Helix substitutions in a minibinder against a Brevibacillus terminase

Near the end of the target chain, on a strand, sits an arginine that offers a binder two things at once: a positive charge that an acid can pair with, and a long side chain that a greasy residue can lie against. The target is a terminase from Brevibacillus, possibly one domain of it, and the binder is a two-helix minibinder of 67 residues. Terminases are best known as the motors that package viral DNA. Nothing described here has been made or tested in a laboratory: structures and binding effects alike are computed.

Target sequence: MIERGGWAGEYNVTVRKSDGTETKLHIKNMITDAGLNFLRDGLSGKHSDLKIKYLALGDSDDPVQRNQTKLANERFRIAFAAQEDGGTGVLRSVCAIPDDEALFHIRELGIFAGQEADQNQNTGIMVSRILFDFDKSRESVPFTLRFERIDTIGRL

Starting binder sequence: NVLDDPDDDEREALRSYFEFMVELATHRRQRAEQRGEDGADALFARLLAKARADLPPYLRRYRARRQ

Predicted structure:
């Protein structure tokens, strides 16, 4: 029998309104081709910095394709506030966005990693892109967003 | 007293709320540092103190919503 490994990503999203009510969502995703190649290149020594660094948001609903390397229209990014060991092969990365930031109709999310990832838009290797629909514009009721990104390297 | 003996669900809610507030405070500190503002660490400390002070009223609201 040949053992196979895999990389899976998932998001736990918490939306908190000013009255204290919370809504929670769980979203699974695929890892991009660029993310898979980035991991391969880390194993061969071509990349020494594999850190997942930024969560980015944009306002495009262009369909997800595995060969995408950037958000279609990035408008916001935030560094993860913490990254924690979640058990064997599991990394938990968390960040939270205040009710007065990212004030647009959020339609896409990307995760950016590696030495080249910094605070400037579309920097780094995009390892994940998902769509979701959160209107955080000034026309909507203010809310905060918490993202928990879980990366699992596991046996298939 | 109710605040002195939270149940398991209440303890997890408090823990989760406080972690959320720490994450927000961490972001605010990072923005202040990026803008070159002095006092980013003092801002962080103030935000954490407020988050701790908000735990009892948060628990009271949580209990009220469960009824």
């Amino acid at each position: 029998m040949i053992e196979r490994g895999g990389w899976a990503g998932e998001y736990n999203v918490t939306v908190r309104k000013s009255d204290g009510t919370e809504t929670k969502l769980h979203i699974k995703n695929m890892i991009t081709d660029a993310g898979l190649n980035f991991l391969r290149d880390g194993l061969s020594g071509k990349h020494s910095d594999l850190k997942i660094k930024y969560l980015a948001l944009g306002d495009s609903d262009d369909p997800v394709q595995r060969n995408q390397t950037k958000l279609a229209n990035e408008r916001f990014r935030i560094a993860f506030a913490a990254q924690e060991d979640g058990g064997t092969g599991v990394l938990r990365s968390v960040c939270a966005i205040p009710d007065d930031e990212a004030l647009f109709h959020i339609r896409e999310l990307g995760i950016f990693a590696g030495q080249e990832a910094d605070q400037n838009q579309n920097t780094g290797i995009m390892v994940s892109r998902i769509l979701f629909d959160f209107d955080k514009s000034r026309e909507s009721v203010p809310f905060t967003l918490r993202f928990e990104r879980i990366d699992t390297i596991g046996r298939l | 007293n109710v605040l002195d003996d939270p149940d398991d669900d209440e303890r997890e809610a408090l823990r989760s709320y406080f972690e959320f507030m720490v994450e927000l405070a961490t972001h605010r500190r990072q923005r202040a540092e990026q803008r070159g503002e002095d006092g980013a660490d003092a801002l962080f400390a103030r935000l954490l103190a407020k988050a701790r002070a908000d735990l009892p009223p948060y628990l009271r609201r949580y209990r009220a919503r469960r009824q």

That arginine is R146. Around it on the target's strands lie other basic residues, R16, K24 and R92, and a patch of small or greasy ones, A81, V94, A96, I97 and T144. To one side, a loop carries P98 and the acids D100 and E101. The starting binder meets this surface mostly with helix 1. Its F20 lies against T14, R16, A96, T144, L145 and R146, while E23 forms a salt bridge with R146. Its L24 covers A96, I97 and P98, H27 hydrogen-bonds to E101, and R28 and R31 supply positive charge to the acidic loop. Helix 2 contributes little, and its R61 sits near R16, which has the same charge.

Each variant below is compared with the baseline, meaning the best design so far, and replaces it only if predicted to bind better.

1. The first variant carries S16E, near the start of the binder's helix 1. Predicted affinity is about the same, so the starting design remains the baseline. S16 has no steady contact with the target, whereas E16 forms a salt bridge with the target's K24. The charges are well matched, but this one added pair does not appear to be enough to shift the prediction.

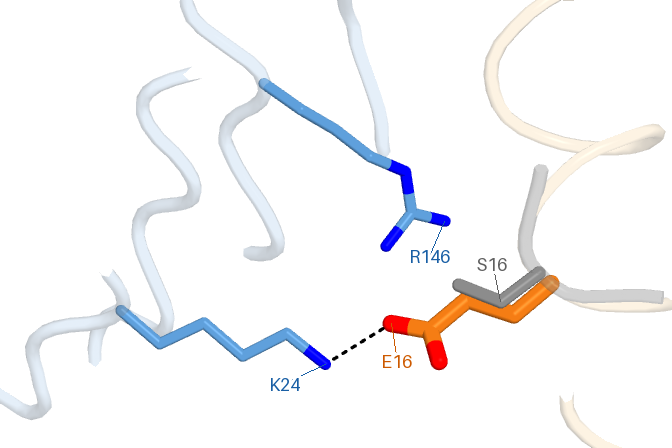
S16E in close-up, with the old side chain in gray, the new one in orange, and the target's K24 and R146 in blue. Throughout, dashed lines are the polar contacts of just the one model drawn; the text goes by what most predictions agree on, which may be fewer bonds.

2. The next substitution is F20W, in the middle of the binder's helix 1. Predicted binding is weaker, and the baseline stays as it was. F20 lies against T14, R16, A96, T144, L145 and R146 of the target. W20 keeps T14, R16, T144 and R146 but loses A96 and L145. The likely reason is size: the bulkier ring seems to fit this part of the surface less well.

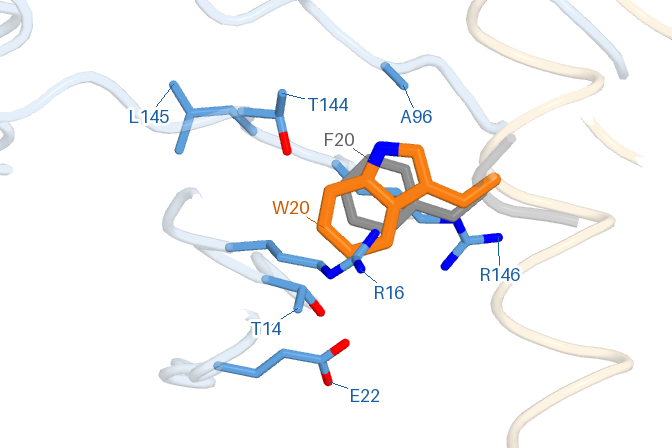
F20W in close-up, with T14, R16, E22, A96, T144, L145 and R146 of the target.

3. E19D+R31N changes two helix 1 residues of the binder together. The pair is predicted to diminish binding by a large margin, and the baseline is kept. In the baseline, E19 only grazes the target's R146, while R31 forms a salt bridge with E101. For the variant, the model settles on no reliable placement, so new contacts cannot be read. Asparagine has no charge to offer E101, which may contribute, but the two substitutions cannot be separated.

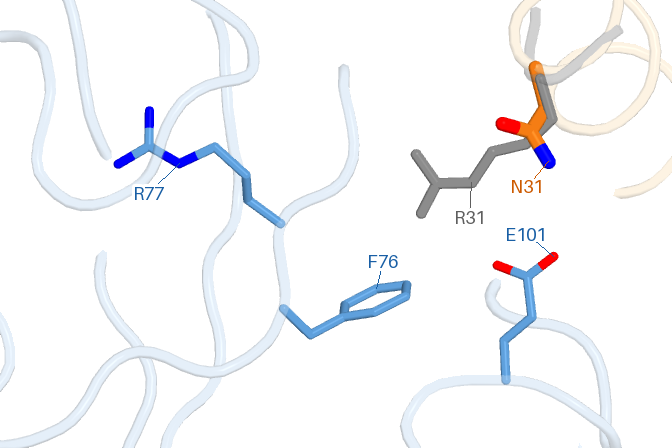
R31N in close-up, the variant laid onto the earlier design's pose, with F76, R77 and E101 of the target.

4. E19K+L24A also pairs two positions on the binder's helix 1. Predicted affinity is far lower, and the variant is set aside. L24 covers A96, I97 and P98 of the target in the baseline, and E19 lies at the margin of R146. The variant has no dependable modelled pose. Alanine is much smaller than leucine and lysine has the same charge as R146, so either change could plausibly hurt; the pair does not say which does.

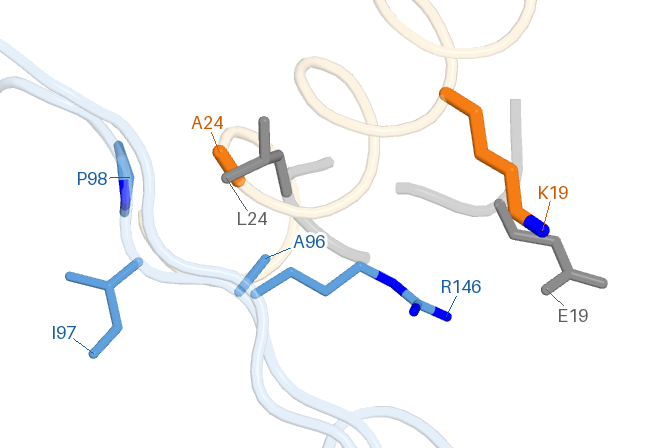
L24A and E19K in close-up, with A96, I97, P98 and R146 of the target.

5. Q30R sits towards the far end of the binder's helix 1. Predicted binding is essentially unchanged, and the baseline is not replaced. Q30 brushes A79 and F80 of the target. The side chain of R30 lies against A79 and hydrogen-bonds to that residue's backbone. The contact is firmer on paper, yet nothing in the modelled interface shows why it brings no predicted gain.

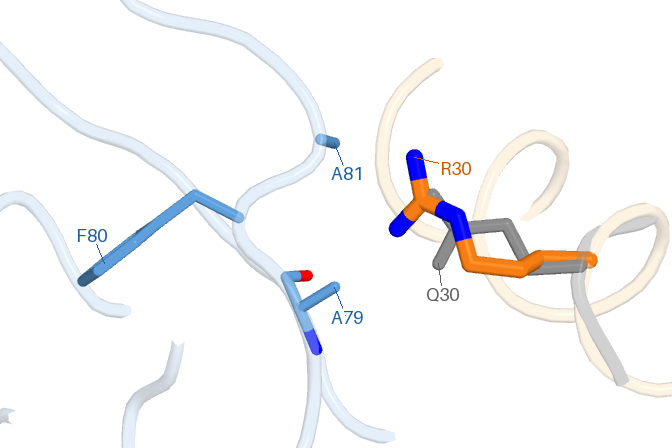
Q30R in close-up, with A79, F80 and A81 of the target.

6. F20I returns to the middle of the binder's helix 1. Predicted binding is stronger, and this variant becomes the new baseline. The aromatic ring of F20 touches six target residues, whereas I20 rests on R146 alone; nearby, the binder's L24 gains contact with T144. Counting contacts would not predict this result. A smaller, aliphatic side chain may simply suit the space better, which also agrees with the weaker prediction for tryptophan.

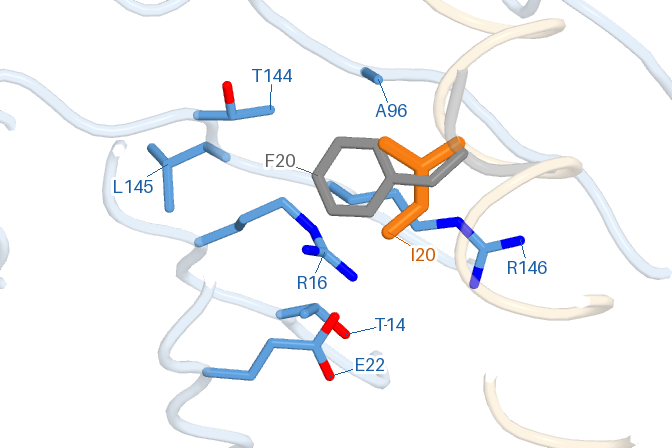
F20I in close-up, with T14, R16, E22, A96, T144, L145 and R146 of the target.

7. R28V lies further along the binder's helix 1, facing the target's acidic loop. The substitution is predicted to diminish binding, and the F20I design remains the baseline. R28 lies against P98 and forms a salt bridge with D100. V28 makes no steady contact with the target. Valine carries no charge, so the loss of the pairing with D100 is a reasonable explanation.

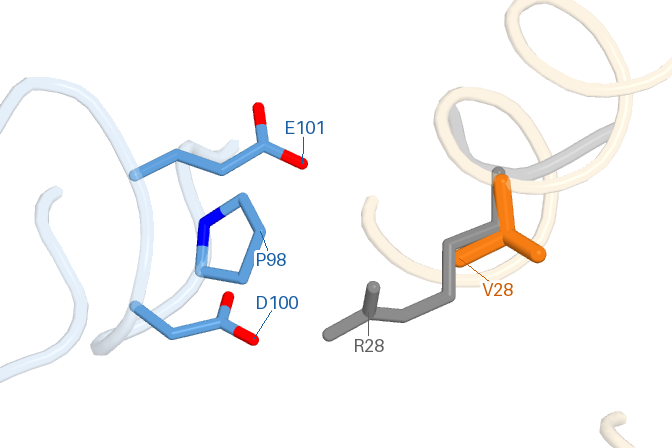
R28V in close-up, with P98, D100 and E101 of the target.

8. E19F+R31A changes two charged residues on the binder's helix 1. Predicted binding is far weaker, and the baseline is retained. There, E19 forms salt bridges with both R92 and R146 of the target, and R31 forms one with E101. The variant's position on the target is not modelled with any certainty. Both replacements are uncharged and cannot form these salt bridges, which probably matters, though the share of each is unknown.

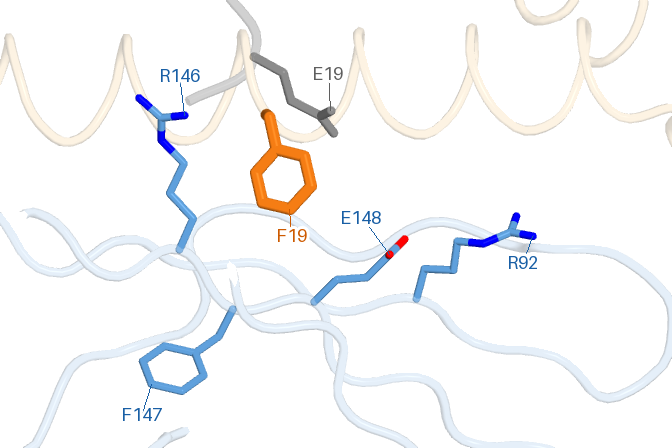
E19F in close-up, with R92, R146, F147 and E148 of the target.

9. R31N+Y58D joins a substitution on the binder's helix 1 to one on helix 2. The pair is predicted to cost a great deal of binding, and the baseline does not change. R31 pairs with the target's E101, while Y58 makes only slight contact with R16. No trustworthy arrangement of the variant emerges from the model. Losing the positive charge opposite E101 is a plausible factor, but Y58D may contribute too.

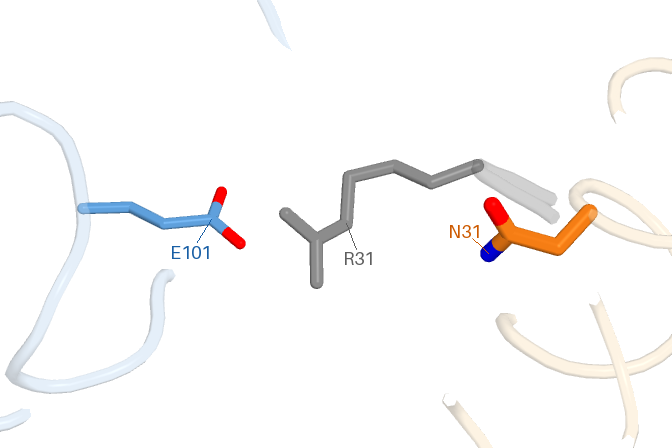
R31N in close-up, the variant laid onto the earlier design's pose, with E101 of the target.

10. L24F+R31Q alters a greasy and a charged residue of the binder's helix 1. Predicted affinity is much lower, and the baseline holds. L24 covers A96, I97, P98 and T144 of the target, and R31 forms its salt bridge with E101. With both changed, the predicted pose is too uncertain to interpret. Glutamine is polar but neutral, so it cannot replace that salt bridge; whether the larger F24 also does harm is left open.

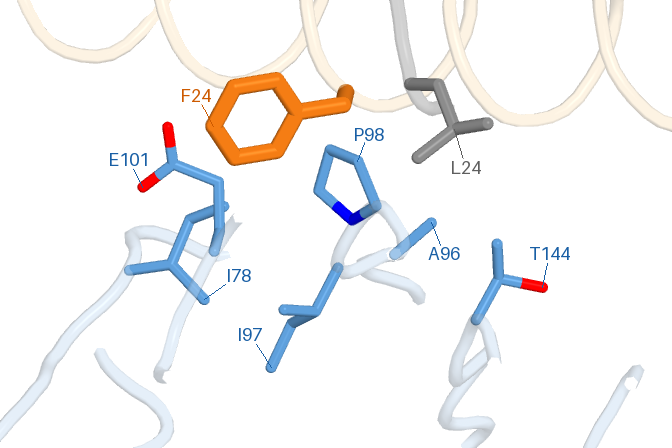
L24F in close-up, with I78, A96, I97, P98, E101 and T144 of the target.

11. S16E+M21E places two acids on the binder's helix 1. The pair is predicted to boost binding, and the variant becomes the new baseline. Neither S16 nor M21 has a steady contact with the target beforehand. Afterwards, E16 forms a salt bridge with K24, although it also sits near the like-charged E22, and E21 forms one with R16. Acids facing basic residues offer a sensible explanation. S16E alone made no clear difference in the starting design, but M21E has not been tried by itself, so the credit stays with the pair.

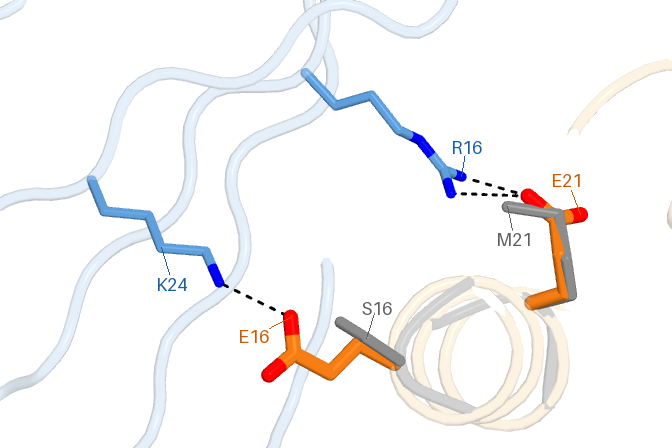
S16E and M21E in close-up, with R16 and K24 of the target.

12. T26V is a substitution on the binder's helix 1, beside the target's A81. Predicted affinity barely moves, and the baseline stays in place. T26 and V26 both lie against A81. The two side chains are similar in size, which fits the similar result; exchanging threonine's hydroxyl for a methyl group seems to matter little here.

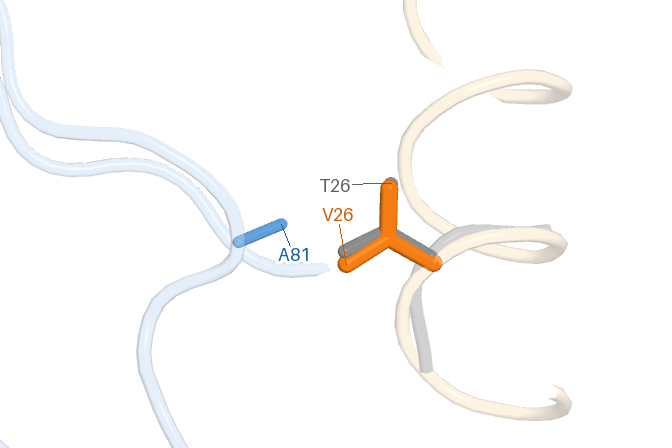
T26V in close-up, with A81 of the target.

13. Y17H+P57E combines a change near the start of the binder's helix 1 with one on helix 2. Predicted binding is about level with the baseline, which is kept. Y17 lies against the target's R16, while H17 hydrogen-bonds to it. P57 has no steady contact, and neither does E57. Elsewhere, the side chain of the binder's R65 gains a hydrogen bond to the backbone of G20. Histidine's polar ring may make up for the lost tyrosine contact, though the pair cannot confirm this.

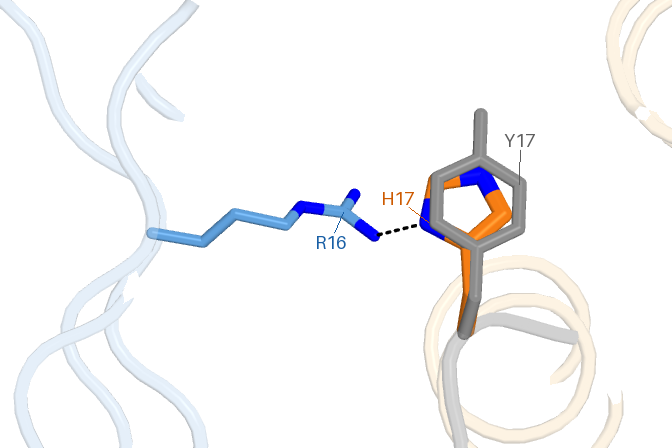
Y17H in close-up, with R16 of the target.

14. E19R+E23Q removes two acids from the binder's helix 1. Predicted binding is far weaker, and the baseline is unchanged. E19 forms salt bridges with R92 and R146 of the target; E23 also pairs with R146 and lies against A81 and V94. In the variant, R19 only skims A81 and A82, and Q23 only skims A81. A basic patch is likely to repel an added arginine, but the effect of E23Q cannot be told apart.

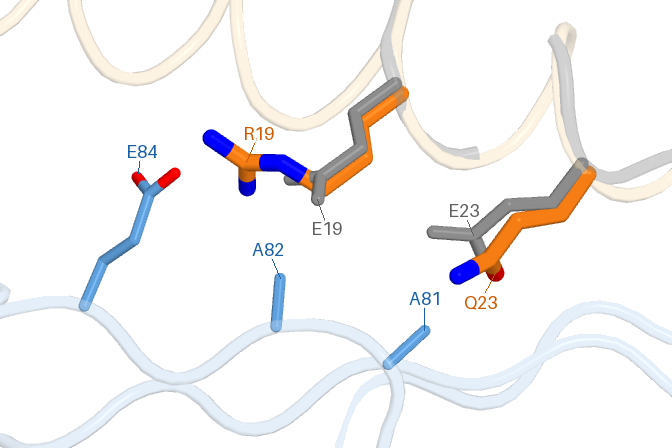
E23Q and E19R in close-up, the old binder laid onto the new pose, with A81, A82 and E84 of the target.

15. L24F+R28K changes two contact residues on the binder's helix 1. The pair is predicted to diminish binding severely, and the baseline stands. F24 still covers A96, I97, P98 and T144 of the target, as L24 does. K28 keeps the salt bridges with D100 and E101 but loses R28's contact with P98, while the binder's R65 gains a hydrogen bond from its side chain to the backbone of D19. These modest differences do not account for so large a drop.

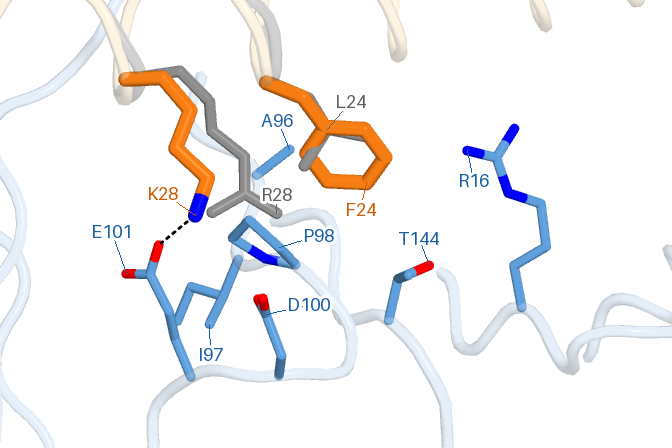
L24F and R28K in close-up, with R16, A96, I97, P98, D100, E101 and T144 of the target.

16. L24F+R65Q couples the binder's helix 1 with the end of its helix 2. Predicted affinity falls a long way, and the variant is not carried forward. L24 covers A96, I97, P98 and T144 of the target in the baseline, and R65 has only light contact with D19, G20 and T21. The model gives no clear position for the variant. Phenylalanine's greater bulk is a possible cause, but R65Q came with it.

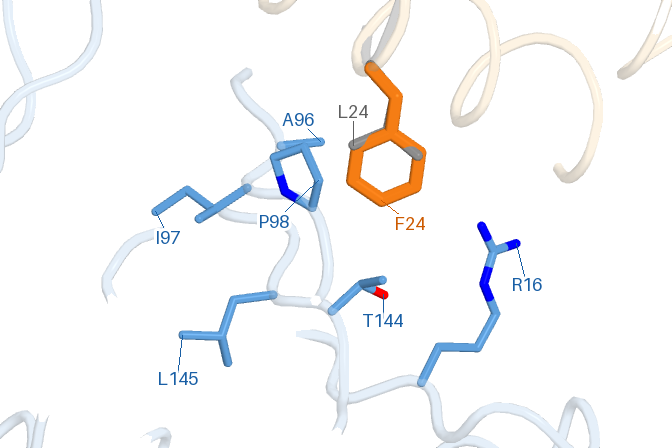
L24F in close-up, with R16, A96, I97, P98, T144 and L145 of the target.

17. R31K exchanges one basic residue for another near the end of the binder's helix 1. Predicted binding is much the same, and the baseline remains. R31 forms a salt bridge with the target's E101, and K31 does so too. Keeping the positive charge probably explains why so little changes.

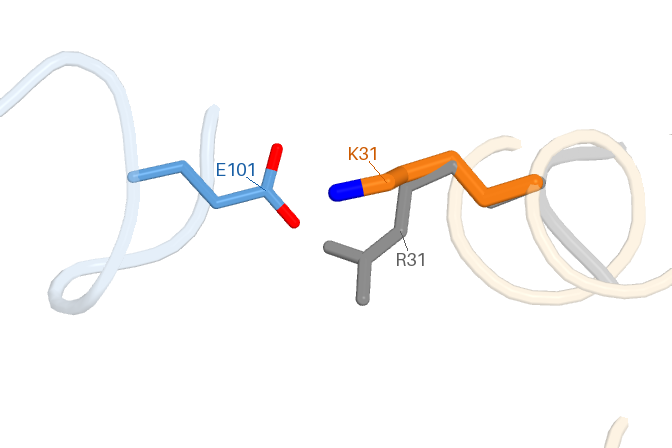
R31K in close-up, with E101 of the target.

The overall best is therefore the design that carries F20I+S16E+M21E. Its predicted binding is far stronger than that of the starting design, and its interface is modelled with confidence.

Final binder sequence: NVLDDPDDDEREALREYFEIEVELATHRRQRAEQRGEDGADALFARLLAKARADLPPYLRRYRARRQ

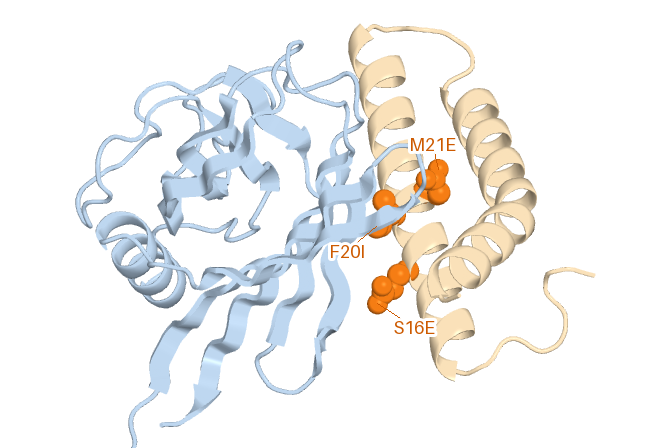
The whole final complex, with the target in pale blue, the binder in pale orange, and the side chains that differ from the start as orange spheres.

What this target wants from a binder, as far as the predictions show, is one helix whose charges mirror its own. Towards the basic strands, the predictions favor acids: E19 facing R92 and R146, E23 facing R146, and E16 and E21 facing K24 and R16. Every variant that changes E19 is predicted to bind far more weakly, even the one that keeps an acid there, but each also changes a second residue. E23 has been changed only alongside E19, so its own weight is unknown. The gain from E16 and E21 belongs to the two together.

Towards the acidic loop, the favored charge is positive. At position 31, lysine serves about as well as arginine in the predictions, while the neutral replacements appear only in pairs predicted to be far weaker. At position 28, valine alone lowers predicted binding, so arginine is the safer choice; lysine has been tried only together with L24F.

Between these charged ends, size seems to count. At position 20, isoleucine is favored over phenylalanine, and phenylalanine over tryptophan. At position 24, leucine is best kept: alanine and phenylalanine both occur only in variants with far weaker predicted binding, phenylalanine with three different partners, though never alone. Positions 26 and 30 tolerate the single changes tried, and position 17 accepts histidine when P57E is also present.

The predictions thus advise against placing a basic residue opposite R92 and R146, giving up the positive charge opposite D100 and E101, or adding bulk at position 20. They also caution against judging a design by its number of contacts, since the isoleucine at position 20 touches less of the target than the phenylalanine it replaces and is still predicted to bind better.